# Fitting a minibinder to a GyrI-like protein

The binder covers a broad surface of a bacterial GyrI-like small molecule binding domain-containing protein: a helical face rich in alanine and aromatic side chains, together with the loops beside it.

Target sequence: MKVDLKKQIPTYAAPHGRFEIVTVPPVRYLAIDGAGDPNTSQSYADALATLYPVAYALKFLSKRELDRDYVVMPLEALWWAADMAAFTAARDKSRWRWTAMIMVPEWIDDAHVDLAMQTVRAKGIAPALAALRVDVLDEGLSVQTLHIGSYDAEGPLLEALHAEFIPEQGLRMTGRHHEIYLSDPRRAAPEKLRTILRQPVERVESNVGARGGVEN

Starting minibinder, 91 residues: MSIEEAREYLEFLPKAKSIRERFHYLMGVAYLIEDARDSPDVREFAREIKEFLRELAERSPNERARELYRKMAEVLRNIFNIEDLKFLVPS

Structure prediction before any mutation:
Amino acid sequence: MKVDLKKQIPTYAAPHGRFEIVTVPPVRYLAIDGAGDPNTSQSYADALATLYPVAYALKFLSKRELDRDYVVMPLEALWWAADMAAFTAARDKSRWRWTAMIMVPEWIDDAHVDLAMQTVRAKGIAPALAALRVDVLDEGLSVQTLHIGSYDAEGPLLEALHAEFIPEQGLRMTGRHHEIYLSDPRRAAPEKLRTILRQPVERVESNVGARGGVEN
Amino acid sequence: MSIEEAREYLEFLPKAKSIRERFHYLMGVAYLIEDARDSPDVREFAREIKEFLRELAERSPNERARELYRKMAEVLRNIFNIEDLKFLVPS
């Protein structure tokens, strides 16, 4: 029986049209770091061309050796810049840093990943294999929402998240911007692409309660 | 049936505007290949998809697009060969 883990893990779903506050458990990922514009960067293409063969090698190894078949999880990415204005407001993508990643199911261990990498190396070109690592991301308290549409249309939603919702909820950002690319590949037109936008946060503690507090 | 459906999805590749979109469609093809792997035609199916991507590369307007389609064909070869090494390797 093949399991689809994104249907079992609640944080792989998010509401459209509103922001939700969730707690994201630790997750293990195949991960490759890079920098530059994701629309044109050769290093980004190399990362994806490496991640997917390894992710599928793990799926097939799990089915064959562990009798545990699963759907390869969606592509995810972390995005940041030294100056957040380059990321959110100015959209200067040449200055972006990124981690491209694909989730590893909990029953897959490091030895399985090593075997999958050896298999991929033996079969052909994996241009970024030397940069591939297994990483644990522990985002914890986070805000997320579902974006439907092209990636270029995310700007207003990201602005509302960062400049309005997060401050209004008494939260501040702690981790990197996280995107999960969900779309049904068999029927998805670009304007129907589905992306979870997630921002790790923490609660802002108040010393006296409300701003401009009342003296008694 | 899956082969015809996969070819229709591959036609989205030249219309996609970003590397993420192109890989999104490629991975839909990989999903369809997986669904067909118990089919007696799986070897021919894999070759057909690979040749389709090569054909797209030959018709592409610039070298960047051609190189990307070649890289995508290599991704499928790597994915497909992991479970099908014995199938694709004469013994």

Every structure and outcome here is a computer prediction, not a laboratory measurement. Each design is made from and compared with the template, the best design so far, which changes only where stated. Target residues are marked as such; all others are the binder's.

## Design 1

Problem: Ile19, on helix 2, rests against target Asn39, Thr40, Ser41 and Ala45. With alanine in place of Ile19, is the design predicted to be at least as good as the template?

Solution: No, it is predicted to fall far short. No reliable bound arrangement emerges. Alanine's methyl group is probably too small to cover this patch.

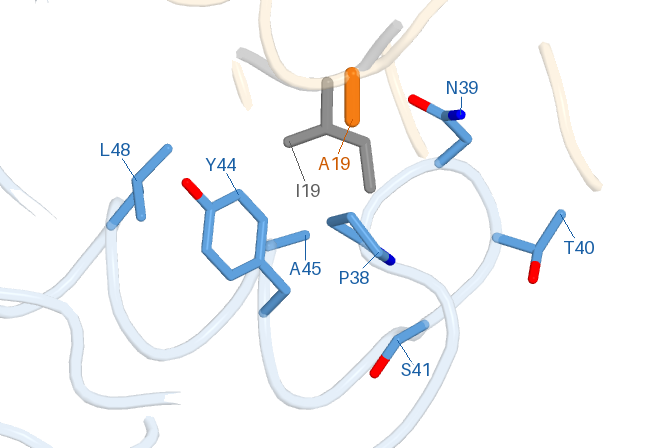
Alanine (orange) in place of Ile19 (gray), near target Asn39, Thr40 and Ala45 (blue). These views use one predicted model apiece and draw its polar contacts as dashes; some don't hold up in repeat predictions, and the text doesn't count them.

## Design 2

Problem: Ile79, on helix 4, meets target Tyr52, Pro53 and Tyr56. Could phenylalanine in place of Ile79 tighten the modelled hold?

Solution: No, the predicted hold is far looser, and the binder cannot be placed with confidence. A rigid ring may fit poorly where the compact isoleucine sits.

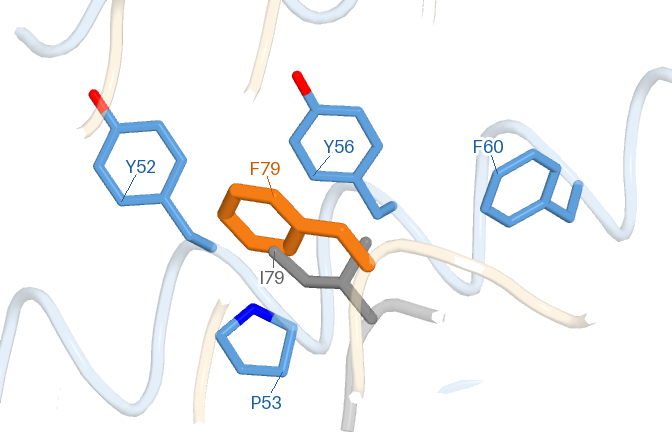
Phenylalanine in place of Ile79, near target Tyr52, Pro53 and Tyr56.

## Design 3

Problem: Tyr9, on helix 1, touches target Pro185. Lys71, on helix 4, lies over target Ala45 and Ala49 and forms a salt bridge with target Asp46. With alanine in place of Tyr9 and arginine in place of Lys71, does predicted binding drop?

Solution: Yes, it is predicted to drop sharply, leaving no dependable complex. Arginine preserves the charge while alanine removes a ring, but either swap could be responsible.

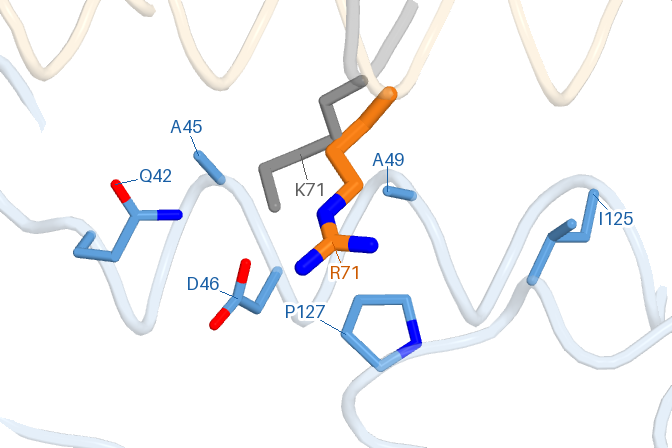
Arginine in place of Lys71, near target Ala45, Asp46 and Ala49.

## Design 4

Problem: Arg20, on helix 2, lies against target Tyr44 and Tyr151, pairs with target Glu179 and hydrogen-bonds to target Tyr181. Does tyrosine in place of Arg20 improve computed affinity?

Solution: No, computed affinity drops steeply, and the binder's position becomes uncertain. A broad, stiff ring may be hard to accommodate among the target's own tyrosines.

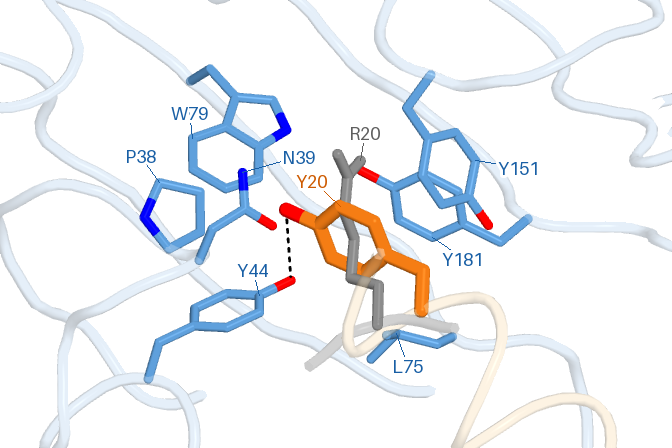
Tyrosine in place of Arg20, near target Tyr44, Tyr151 and Tyr181.

## Design 5

Problem: On helix 4, Lys71 pairs with target Asp46, while Asn78 touches target Pro53 and hydrogen-bonds to the backbone of target Ile125. What follows from tryptophan in place of both Lys71 and Asn78?

Solution: Predicted binding is reduced. Trp71 touches target Ala49 but loses the salt bridge. Trp78 trades the hydrogen bond for contact with target Thr119, Val120, Lys123 and Ile125. The added packing may not repay the lost polar interactions, though the swaps cannot be judged separately.

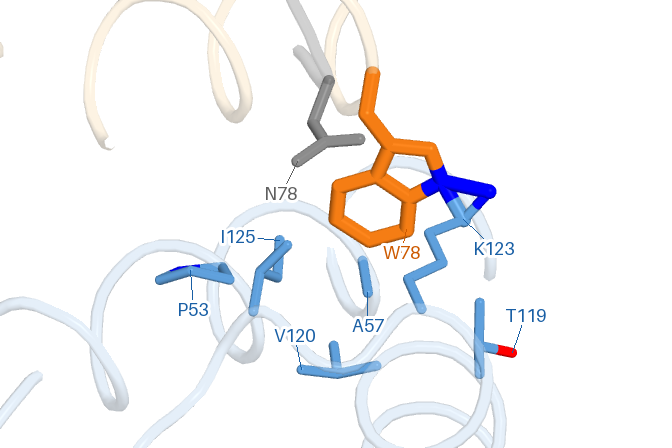
Tryptophan in place of Asn78, near target Val120, Lys123 and Ile125, with the old binder laid onto the new pose.

## Design 6

Problem: On helix 2, Met27 touches target Tyr52, and Gly28 makes no lasting target contact. With valine in place of Met27 and tyrosine in place of Gly28, is the design expected to match the template?

Solution: No, it is expected to fall well short, with no trustworthy placement. Valine has less reach and suits helices less well, and tyrosine may crowd the interface; either could matter.

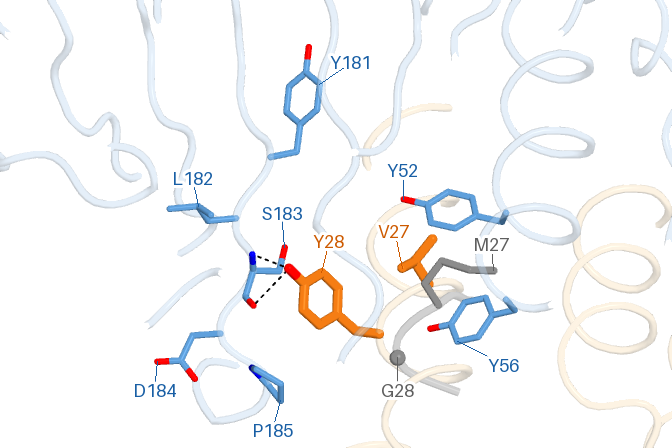
Valine in place of Met27 and tyrosine in place of Gly28, near target Tyr52, Ser183 and Pro185.

## Design 7

Problem: On helix 2, Glu21 meets target Tyr151, and Phe23 covers target Leu48 and Ala49. Could methionine in place of Glu21 and leucine in place of Phe23 tighten the predicted hold?

Solution: No, the modelled hold is much looser, and no clear docking emerges. Leucine may underfill the ring's space, although losing the glutamate could also contribute.

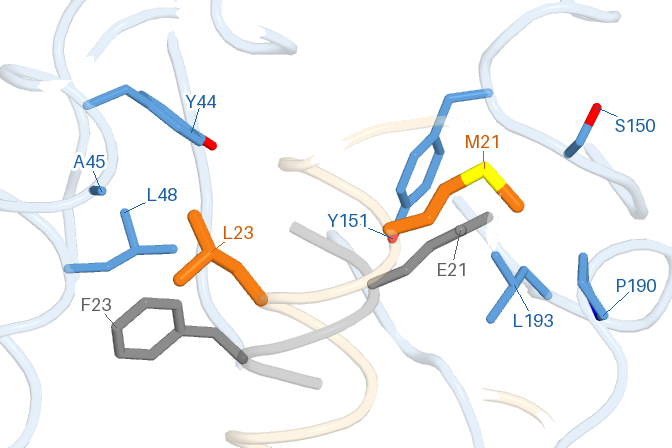
Methionine in place of Glu21 and leucine in place of Phe23, near target Leu48 and Tyr151.

## Design 8

Problem: Phe23 covers target Leu48 and Ala49, while Asn81, on helix 4, grazes target Lys123. With leucine in place of Phe23 and alanine in place of Asn81, does computed binding drop?

Solution: Yes, computed binding drops heavily, again without a reliable complex. Leucine at 23 is shared with the previous design, which casts suspicion on it without isolating it.

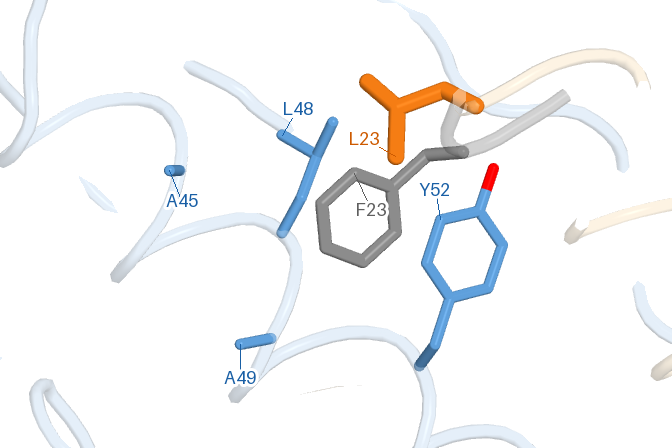
Leucine in place of Phe23, near target Leu48 and Ala49, with the variant laid onto the template's pose.

## Design 9

Problem: Tyr9 rests on target Pro185, and Lys71 bridges to target Asp46. Do glutamate in place of Tyr9 and threonine in place of Lys71 improve predicted affinity?

Solution: No, predicted affinity falls greatly. Glu9 only skims the target loop from Asp184 to Arg187, and Thr71 just reaches target Ala49. Lost packing and the missing salt bridge are both plausible causes.

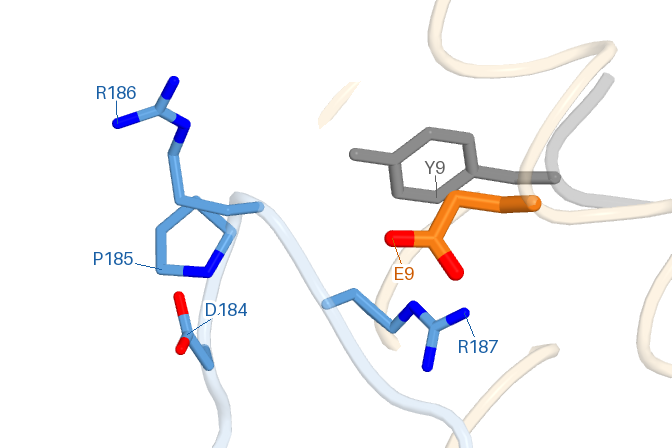
Glutamate in place of Tyr9, near target Asp184, Pro185, Arg186 and Arg187.

## Design 10

Problem: Asn78 touches target Pro53 and hydrogen-bonds to the backbone of target Ile125. What is the consequence of phenylalanine in place of Asn78?

Solution: Predicted binding is enhanced, and this design becomes the template. Phe78 nestles among target Pro53, Ala57, Val120, Lys123 and Ile125. Burying a ring in this largely nonpolar hollow probably outweighs the lost hydrogen bond. Elsewhere, Met27 and Glu34 gain contact with target Tyr56, while Ile79 leaves target Tyr52.

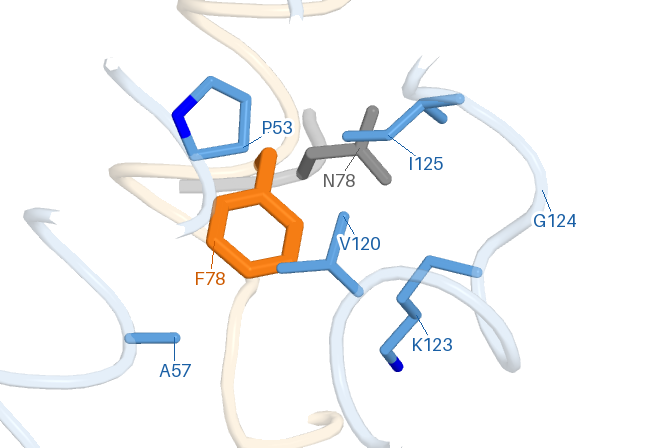
Phenylalanine in place of Asn78, near target Pro53, Ala57, Val120 and Ile125.

## Design 11

Problem: Tyr31, on helix 2, contacts target Val71 and Pro185. With tryptophan in place of Tyr31, is the design predicted to reach the template's level?

Solution: Yes, it is predicted to roughly match it, but the swap is not kept. Trp31 loses target Val71 yet stays on target Pro185, suggesting that either ring can cover the proline.

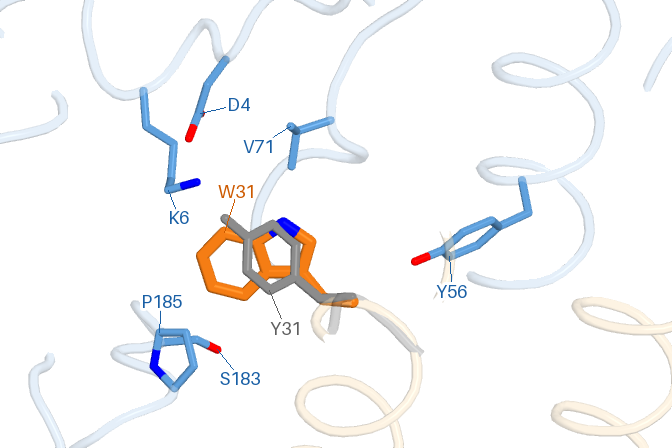
Tryptophan in place of Tyr31, near target Val71 and Pro185.

## Design 12

Problem: Phe12, on helix 1, lies along target Ala188, Ala189 and Pro190. Could glutamate in place of Phe12 tighten the computed hold?

Solution: No, the computed hold stays similar, and Phe12 remains. Glu12 retains only target Ala188. This site may be open enough to water to tolerate a charge.

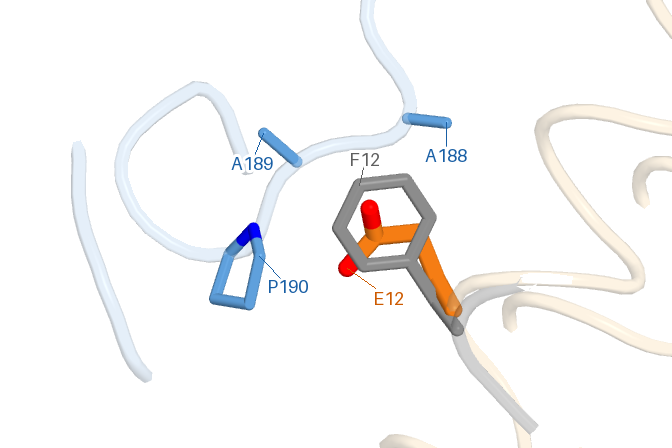
Glutamate in place of Phe12, near target Ala188, Ala189 and Pro190.

## Design 13

Problem: Arg20 now touches target Pro38, Tyr44 and Tyr151, makes polar links to target Asn39, Glu179 and Tyr181, and lies near target Lys93. Arg64, on helix 4, hydrogen-bonds with target Gln42. With isoleucine in place of Arg20 and leucine in place of Arg64, does predicted binding drop?

Solution: No, predicted binding holds about steady; neither swap is kept. Ile20 sits against target Tyr44, Tyr151 and Tyr181, and Leu64 against target Thr40 and Gln42. Nonpolar packing and less repulsion from the target lysine may offset the lost polar links.

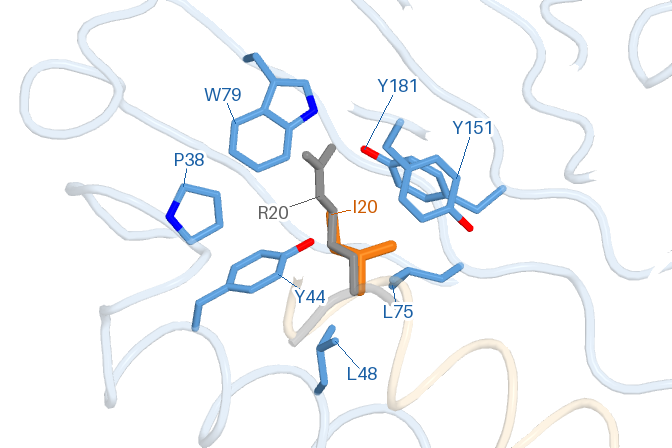
Isoleucine in place of Arg20, near target Tyr44, Tyr151 and Tyr181.

## Design 14

Problem: With Phe78 beside it, Ile79 leans on target Tyr56. Does phenylalanine in place of Ile79 improve modelled affinity in this setting?

Solution: No, modelled affinity drops sharply. Phe79 still meets target Tyr56, so local contacts do not explain the loss. Distant Tyr9 and Ile19 shed contacts, hinting that the ring shifts the whole binder.

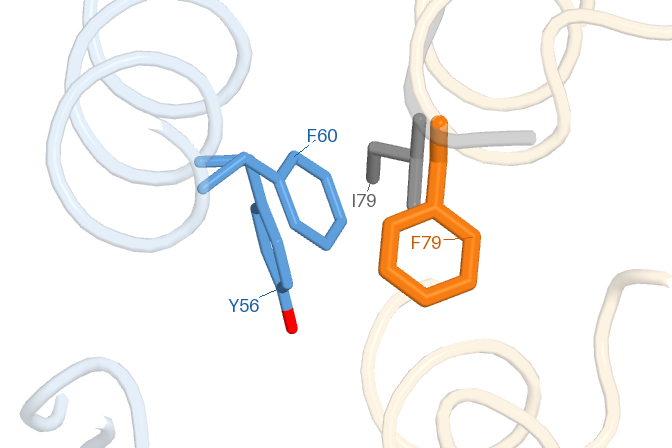
Phenylalanine in place of Ile79, near target Tyr56 and Phe60.

## Design 15

Problem: Arg20 reaches among the target tyrosines and pairs with target Glu179. What follows from serine in place of Arg20?

Solution: Predicted binding is essentially unaltered, and Arg20 stays. Ser20 hydrogen-bonds to target Tyr44 and touches target Tyr151. The salt bridge appears dispensable in this template, so tyrosine's earlier trouble may reflect its shape.

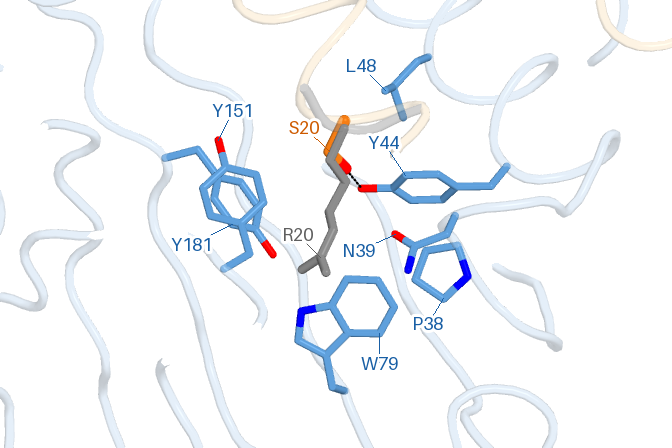
Serine in place of Arg20, near target Tyr44 and Tyr151.

## Design 16

Problem: Ile19 fits against target Asn39, Thr40, Ser41, Tyr44 and Ala45, sharing a backbone hydrogen bond with that asparagine. Glu74, on helix 4, brushes target Ile125. With tyrosine in place of Ile19 and valine in place of Glu74, is the design expected to equal the template?

Solution: No, it is predicted to fall short. Tyr19 gains a hydrogen bond to target Gln42 but loses target Asn39 and Tyr44, while Val74 settles against target Ile125. The ring may fit less snugly, or valine may weaken the helix.

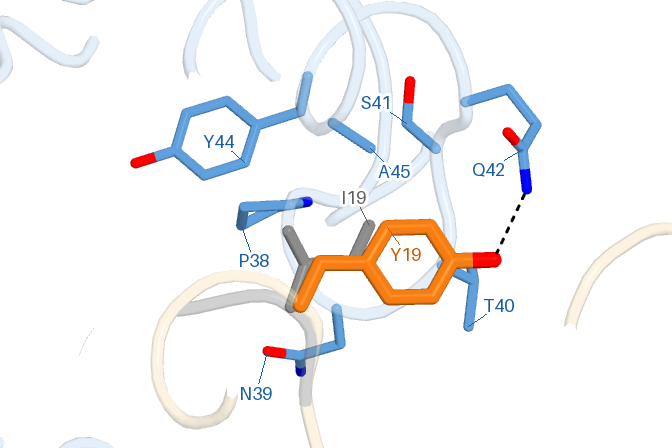
Tyrosine in place of Ile19, near target Asn39, Gln42 and Ala45.

## Design 17

Problem: Arg37, in a loop, lies against target Phe60. Could leucine in place of Arg37 tighten the predicted hold?

Solution: No, the predicted hold stays similar, and Arg37 is retained. Leu37 scarcely reaches target Phe60, suggesting that this contact contributes little.

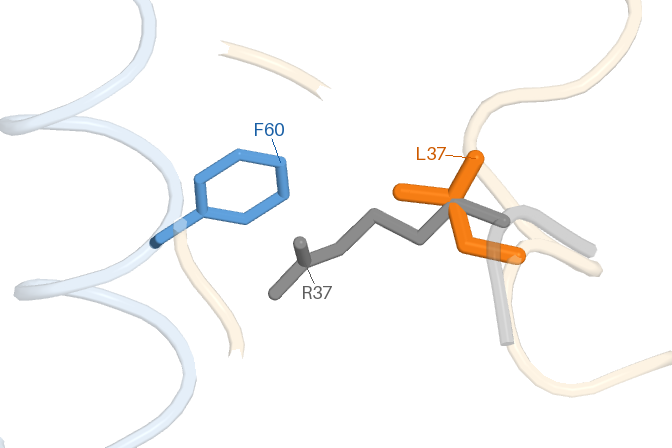
Leucine in place of Arg37, near target Phe60.

## Design 18

Problem: Tyr9 touches target Asp184, Pro185 and Ala188, hydrogen-bonding to that aspartate's backbone. Phe23 covers target Leu48, Ala49 and Tyr52. With leucine in place of Tyr9 and tyrosine in place of Phe23, does computed binding drop?

Solution: No, computed binding climbs, and both swaps enter the template. Leu9 rests on target Pro185 and Ala188, and Tyr23 on target Leu48 and Tyr52. Elsewhere, Lys71 hydrogen-bonds to the backbone of target Ile125, Ile82 meets target Ala57 and Phe87 meets target Thr119, while some contacts with target Asn39 and Thr40 disappear. The binder may settle into a better overall seat, but neither swap can take the credit alone.

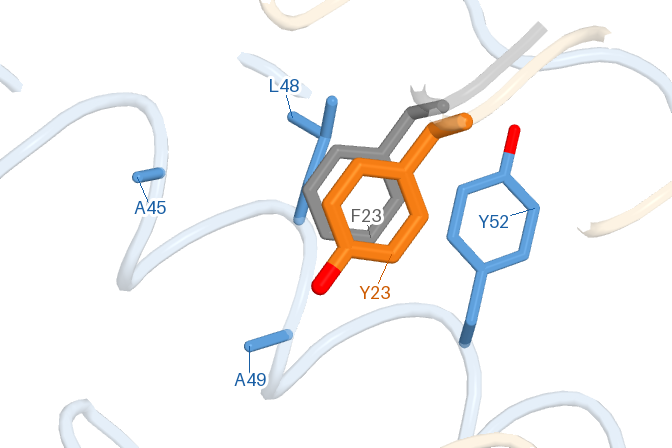
Tyrosine in place of Phe23, near target Leu48 and Tyr52.

## What this target wants

Design 18 is the best overall. It carries Leu9, Tyr23 and Phe78, has a confidently modelled interface, and is predicted to bind far better than the start.

Final sequence: MSIEEARELLEFLPKAKSIRERYHYLMGVAYLIEDARDSPDVREFAREIKEFLRELAERSPNERARELYRKMAEVLRFIFNIEDLKFLVPS

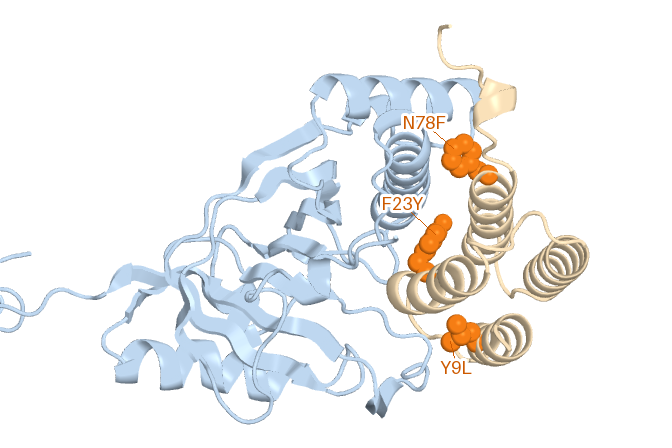
The final complex, with the target pale blue, the binder pale orange and the side chains that differ from the start as orange spheres.

The predictions favor close nonpolar packing of helices 2 and 4 against the target's helical face. The clearest gain comes from phenylalanine at 78, between target Pro53, Ala57, Val120 and Ile125. Isoleucine is favored at 19, against target Tyr44 and Ala45, and at 79, against target Tyr56. Paired swaps suggest, less firmly, an aromatic ring at 23, a sizeable nonpolar side chain at 9 over target Pro185, and lysine at 71.

Positions 12, 31, 37 and 64 tolerate the swaps tried, and position 20 accepts arginine, isoleucine or serine. The predictions argue against alanine at 19, tyrosine at 20 and phenylalanine at 79, and probably against leucine at 23. They favor added bulk only where the target seems to have room: the same ring that improves predicted binding at 78 sharply weakens it one position along.